Designing a minibinder against Thermocladium recombinase RecB

The target is recombinase RecB from Thermocladium, possibly just one domain of it: MKCDIVVVVNNVSSVTRLLDFVKMIYGFGVRNLVLTRVYGAAAQQGIGEAFKVALKYSSSLLVLPDVSDAINLLVPDKIIVLKRRGEASTDLMSAVEGAGKIMIIVDGSDQETRAPNSIAAYSTQFNVGGLAMLAIGLDKLMQCLNNS

Its site comprises a helix carrying Phe51, Lys52, Ala54, Leu55 and Lys56, a loop with Ser58 and Ser59, a strand from Ser60 to Leu64, then Pro65 and the helical residues Asp69, Leu73 and Leu74.

The first working design is this 93-residue minibinder: SLPLWEVIKKMNEKLKEYLEKLEGKSIKEIEKAGKEFIEKKLKEEYGFKNVEVIALPIIAEDDDEPLFGFEVKIGSYYFLIKAPENKIKFKKN

The two are predicted to dock like this:
């Protein structure tokens, strides 16, 4: 089975948090990353640094105004928003089954991110914040894809 | 009419071919040439307006084959154009 994964990190205002997401995502082997609603210090000082990291990992980076721009541009087969267990309708691994191109959206500031025609999924039972939720989710996903 | 990600893929290939013609030039010369090449191609062949390009720092210092990448902004969109594979040598001062 082959899955095409793109990750969207929405709402980031801190350079440190932006780069933590970027390095972690590429570190798991995800090659296609979108940053949306980048503002504050992250927008002023972090975007250039994120592109340097993308270059180092030979990976793709897009910075777009909003989640809708990412969806319209990339046209995923499934749109998944990572949420806490109590806010999700299913677990992440169930949500990705049978999918071709999968867009996984996480809120970079632990706020609400909305996306049309999306599935709310959790990666863990614990309330651990968006960076950790994504890391746990990617660990499960990338292990699964490597065993296929 | 081509999707942006297809434009990015085509630009990466064109950039690699172009920069290979500049082998032996200084880093500054290669960065300037690559920036101008990307600006020209995006404006003239793909019809984009308000294209801004910034050369990114060389990543693999102590290496004869550095990574050349360019941050490109079109309107509110930012993306990376880069030469695939490290086979371009440059002149050090």
């Amino acid at each position: 089975m082959k899955c095409d994964i793109v990750v969207v990190v929405n709402n980031v205002s801190s350079v440190t948090r932006l780069l933590d997401f970027v390095k972690m995502i590429y570190g798991f082997g995800v090659r296609n990353l979108v940053l949306t609603r980048v503002y504050g210090a992250a927008a002023q000082q972090g975007i250039g640094e994120a592109f340097k990291v993308a270059l180092k990992y030979s990976s793709s980076l897009l910075v777009l105004p909003d989640v809708s721009d990412a969806i319209n541009l990339l046209v995923p087969d499934k749109i998944i928003v990572l949420k806490r267990r109590g806010e999700a309708s299913t677990d992440l691994m169930s949500a990705v089954e049978g999918a071709g191109k999968i867009m996984i959206i996480v809120d970079g500031s632990d706020q609400e991110t909305r996306a049309p025609n999306s599935i709310a999924a959790y990666s863990t039972q614990f309330n651990v914040g968006g960076l950790a939720m994504l890391a746990i989710g990617l660990d499960k996903l990338m292990q699964c894809l490597n065993n296929s | 009419s081509l999707p942006l990600w297809e434009v990015i893929k085509k630009m990466n290939e064109k950039l690699k071919e172009y920069l290979e013609k500049l082998e032996g030039k200084s880093i500054k010369e290669i960065e300037k040439a690559g920036k101008e090449f990307i600006e020209k191609k995006l404006k003239e062949e793909y019809g984009f307006k308000n294209v801004e390009v910034i050369a990114l720092p060389i990543i693999a210092e102590d290496d004869d084959e550095p990574l050349f990448g360019f941050e490109v902004k079109i309107g509110s969109y930012y993306f990376l154009i880069k030469a695939p594979e490290n086979k371009i040598k440059f002149k050090k001062n």

All substitutions are in the binder. The structures and binding effects come from computation, not experiment.

1. p.Pro57Glu + p.Tyr77Phe + p.Leu80Ile is a large predicted loss for binding. Glu57 forms a salt bridge with target Lys52, but Phe77 lacks the hydroxyl that hydrogen-bonded to target Asp69. Ile80 trades target Ala54 for Leu55, and binder Ile59 loses its contacts. The new charge pair apparently cannot compensate.

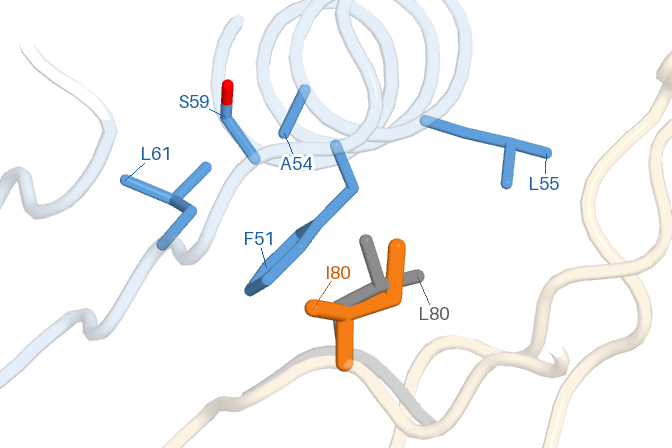
p.Leu80Ile near target Phe51, Ala54 and Leu55, with the old side chain gray, the new one orange and target residues blue. Dashes in these pictures mark polar contacts in a single prediction; the text counts only contacts that most of the models share.

2. p.Pro57Ala + p.Gly69Gln + p.Lys82Asn renders the binder much less potent at binding in the prediction. No reliable docking emerges. Pro57 had rested on target Lys52, Gly69 had grazed target Leu55, and Lys82 had hydrogen-bonded to the backbone of target Ser59. Asparagine may be too short for that job.

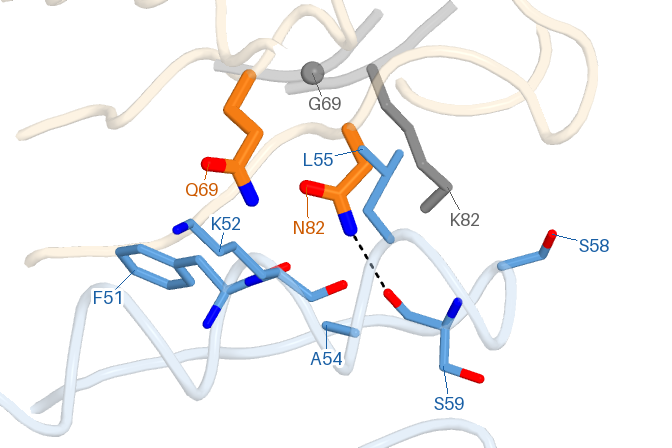
p.Lys82Asn and p.Gly69Gln near target Leu55, Ser58 and Ser59.

3. The binder bearing p.Glu71Leu + p.Leu80Val is predicted to underperform the working design badly. Both original side chains lay against target Phe51, with Leu80 also reaching Ala54. Shorter, beta-branched valine may cover that patch poorly, but the mutant's placement is too uncertain to tell.

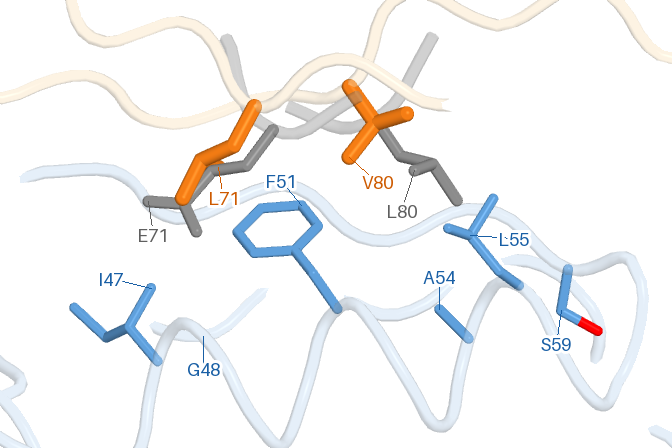
p.Leu80Val and p.Glu71Leu near target Phe51 and Ala54.

4. p.Pro57Val + p.Ile59Asp is a computed gain for binding. Pro57 met only target Lys52, whereas valine, a natural fit for a strand, covers Phe51 and Leu55 too. Asp59 retains target Leu55 and Lys56. Binder Glu61 gains a salt bridge to target Lys56, and binder Trp5 a hydrogen bond to target Leu73's backbone, although binder Leu56 loses its packing. This mutant becomes the working design.

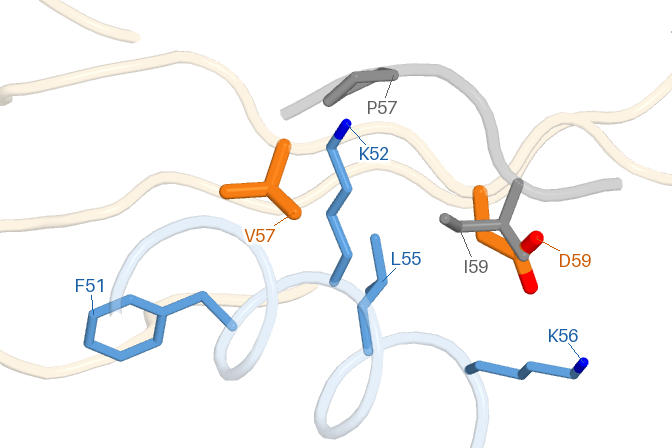
p.Ile59Asp and p.Pro57Val near target Phe51, Lys52, Leu55 and Lys56.

5. p.Tyr77Val + p.Lys82Thr leaves the binder far less potent at binding, as modelled. Val77 keeps target Leu64 but loses Pro65 and the Asp69 hydrogen bond. Thr82 hardly reaches target Leu55 and gives up Ser58 and Ser59. Both ends of this binder strand seem to need longer side chains.

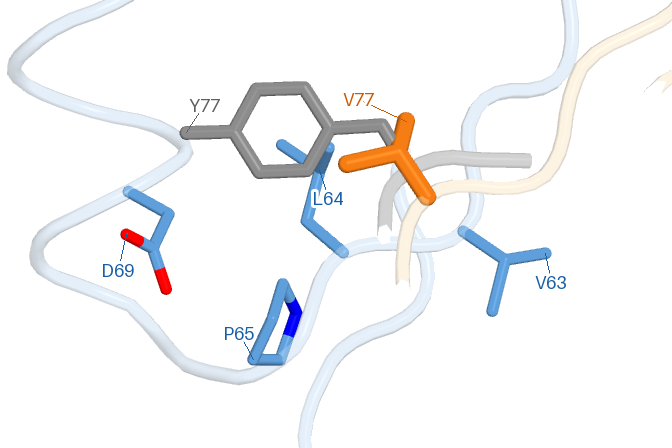
p.Tyr77Val near target Leu64, Pro65 and Asp69.

6. The mutant with p.Leu4Gln + p.Asp59Asn is expected to fall far short of the working design. Polar Gln4, in the binder's first helix, only brushes target Leu73, where leucine made a hydrophobic contact. Asn59 keeps target Leu55 but loses Lys56. The hydrogen bonds from binder Trp5 and Lys82 also disappear.

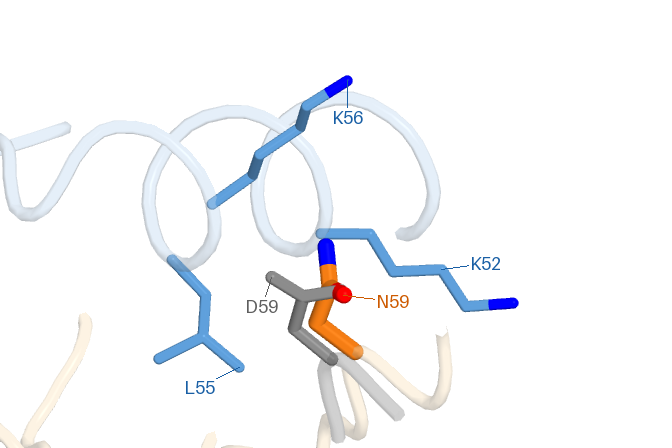
p.Asp59Asn near target Lys52, Leu55 and Lys56.

7. p.Val57Trp + p.Tyr78Met + p.Phe79Leu is roughly binding-neutral in the prediction. Trp57 trades target Phe51 and Leu55 for Gly48. Met78 adds target Ile47 and preserves the backbone hydrogen bond to Val63, while Leu79 settles against target Leu62. Binder Trp5 and Tyr77 lose their hydrogen bonds, so gains and losses may cancel. The working design stays.

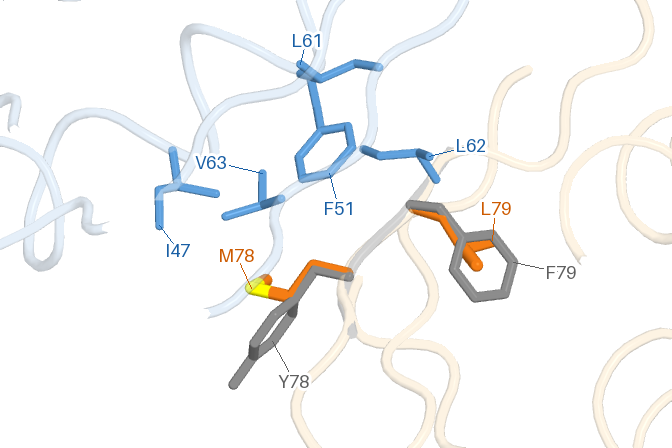
p.Tyr78Met and p.Phe79Leu near target Ile47, Phe51, Leu62 and Val63.

8. p.Val57Phe + p.Ile58Val + p.Gly69Val sharply lowers the binder's predicted potency. The model finds no convincing arrangement. Val57 had sat on the target helix, with Ile58 and Gly69 just skimming target Leu55. Since tryptophan was tolerated at 57, bulk there is a poor explanation, and crowding at binder position 69 is another possibility.

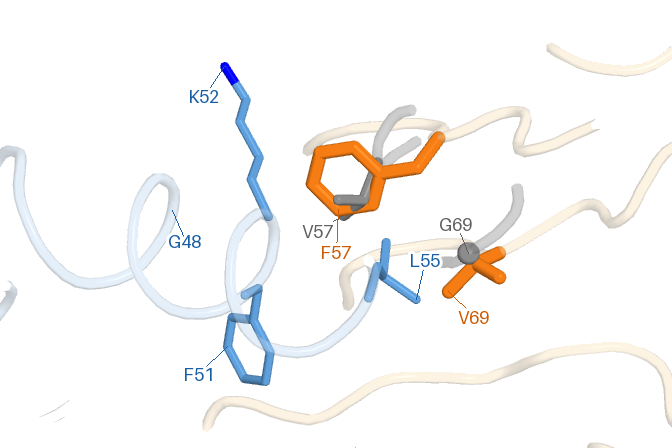
p.Val57Phe and p.Gly69Val near target Phe51, Lys52 and Leu55.

9. The binder bearing p.Leu67Val + p.Gly69Gln + p.Tyr78Gln is computed to trail the working design by a wide margin. It cannot be placed with confidence. Leu67 had covered target Leu55, and Tyr78 target Phe51 and Val63. Every mutant replacing binder Gly69 has behaved this way, suggesting little room there, though none isolates it.

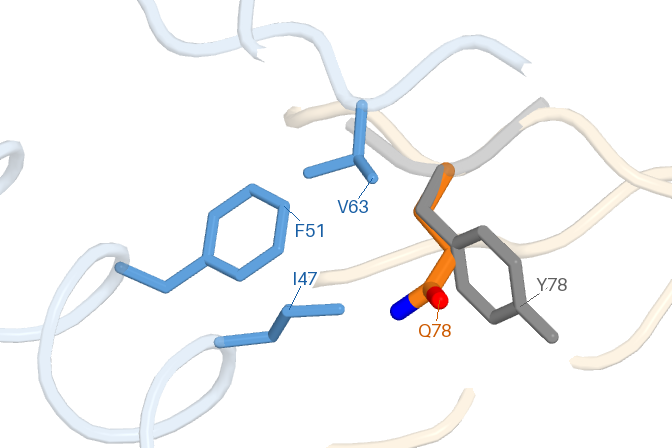
p.Tyr78Gln near target Ile47, Phe51 and Val63.

10. p.Tyr77Arg + p.Phe79Ile + p.Lys82Asn is a predicted loss for binding. Arginine could in principle pair with target Asp69, yet it touches only Leu64. Asn82 keeps target Leu55 but loses the serine loop. Ile79 gains packing on target Leu62, evidently too little to offset this.

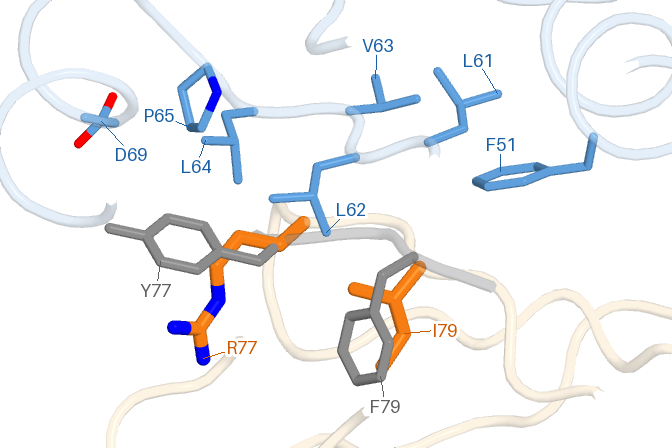
p.Tyr77Arg and p.Phe79Ile near target Leu62, Leu64, Pro65 and Asp69.

11. p.Glu71Leu + p.Leu80Arg + p.Lys82Asn renders the modelled binder much less potent at binding. There is no dependable complex to inspect. Arg80 would put a charge on the hydrophobic patch of target Phe51, Ala54 and Leu55, a plausible problem, while the other substitutions alter neighboring contacts with Phe51 and Ser59.

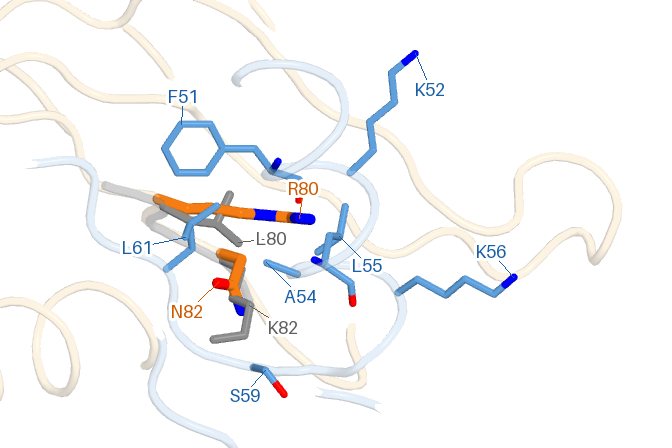
p.Leu80Arg and p.Lys82Asn, laid onto the earlier design's pose, near target Phe51, Ala54, Leu55 and Ser59.

12. The mutant carrying p.Tyr77Met + p.Leu80Arg + p.Lys82Tyr is predicted to do far worse than the working design. The binder shifts on the target. Met77 picks up target Leu62 but loses Pro65 and Asp69, Arg80 holds only target Phe51, and Tyr82 only target Leu55. Size alone apparently does not replace the original chemistry.

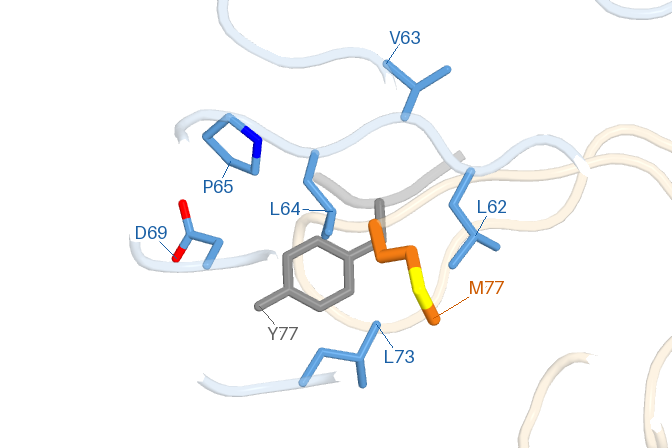
p.Tyr77Met near target Leu62, Leu64, Pro65 and Asp69.

13. p.Asp59Lys + p.Phe79Leu + p.Leu80Phe is a heavy computed loss for binding. No trustworthy docking results. Leu79 appeared in a neutral mutant, so suspicion falls on the others: Lys59 may repel target Lys56, and Phe80 may be too bulky for the space by target Ala54.

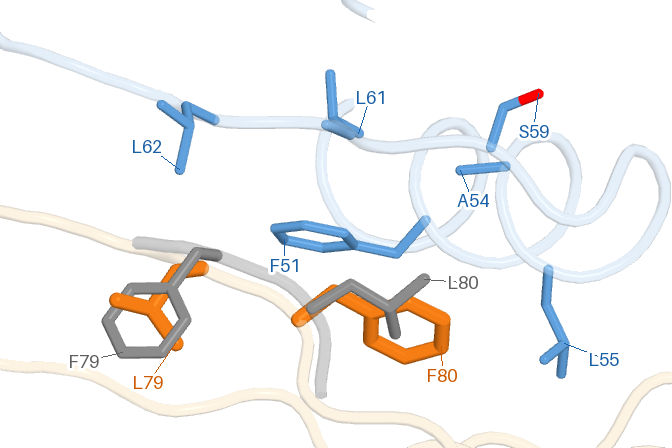
p.Leu80Phe and p.Phe79Leu near target Phe51, Ala54, Leu55 and Leu62.

14. p.Leu4Phe + p.Phe79Tyr is expected to make the binder far less potent at binding. Phe4 still meets target Leu73, and Tyr79 makes firmer contact with target Leu62. Binder Trp5 loses its hydrogen bond, but that also happened in a neutral mutant, so the contacts do not explain the drop.

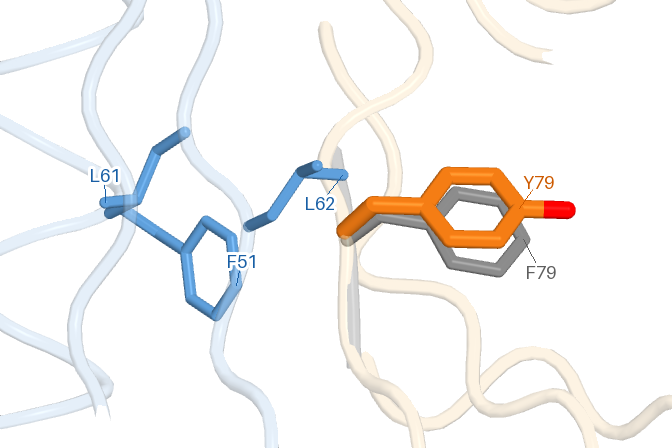
p.Phe79Tyr near target Phe51, Leu61 and Leu62.

15. The binder bearing p.Trp5Pro + p.Asp59Val + p.Glu71Arg is predicted to outperform the working design. Pro5 gives up tryptophan's hydrogen bond but nestles against target Leu73 and Leu74. Val59 adds target Lys52 to Leu55 and Lys56, and Arg71 stays on target Phe51. Better nonpolar packing may be the reason, even though binder Lys82 loses its hydrogen bond. All three substitutions enter the working design.

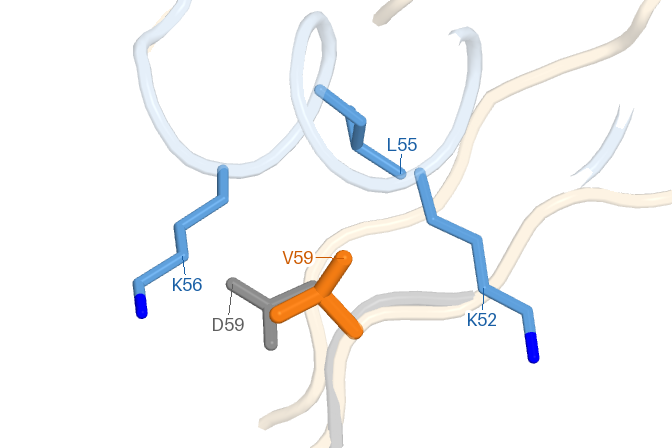
p.Asp59Val near target Lys52, Leu55 and Lys56.

16. p.Phe68Tyr + p.Tyr78Gly is about binding-neutral by computation. Tyr68, like phenylalanine, only grazes target Leu55. Gly78 loses target Phe51 but keeps the backbone hydrogen bond to Val63, suggesting that the main chain matters more here than the ring. Neither substitution is kept.

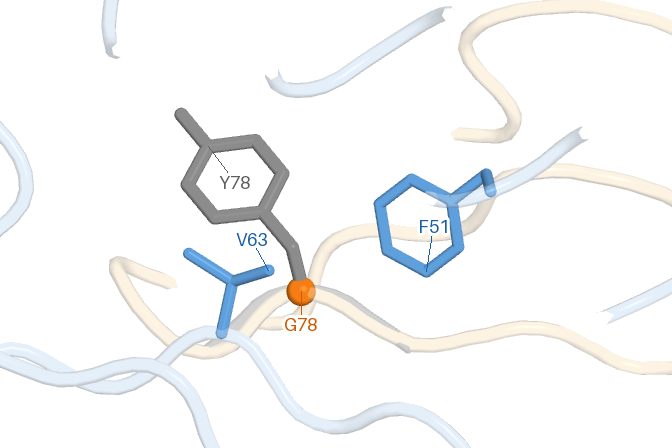
p.Tyr78Gly near target Phe51 and Val63.

The best design overall is mutant 15, which carries p.Trp5Pro + p.Pro57Val + p.Ile59Val + p.Glu71Arg relative to the start. It is predicted to bind far better than the starting design, with a confidently modelled interface: SLPLPEVIKKMNEKLKEYLEKLEGKSIKEIEKAGKEFIEKKLKEEYGFKNVEVIALVIVAEDDDEPLFGFRVKIGSYYFLIKAPENKIKFKKN

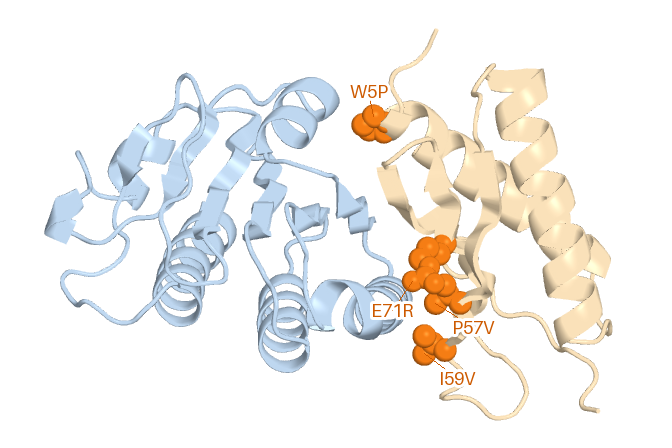
The final complex, with the target pale blue, the binder pale orange and side chains that differ from the start as orange spheres.

So what does this target want? Because substitutions came in groups, single-position preferences are inferences. The predictions favor nonpolar coverage of the target's Phe51 to Lys56 helix, with valines at binder positions 57 and 59 and leucines at 67 and 80. Beside these, binder Arg71 lies on target Phe51 and binder Glu61 pairs with target Lys56.

Along the binder's third strand, they favor Tyr77 for packing on target Leu64 and Pro65 and hydrogen-bonding to Asp69, and a long Lys82 reaching the target's serine loop. Position 78 supplies a backbone hydrogen bond to target Val63 and tolerates methionine or glycine. Binder Leu4 and Pro5 cover target Leu73 and Leu74.

The predictions argue against replacing binder Leu4, Gly69, Tyr77, Leu80 or Lys82, and against lysine at 59. They also caution against counting hydrogen bonds alone, since the best design gives up two and still improves on its predecessor in the model.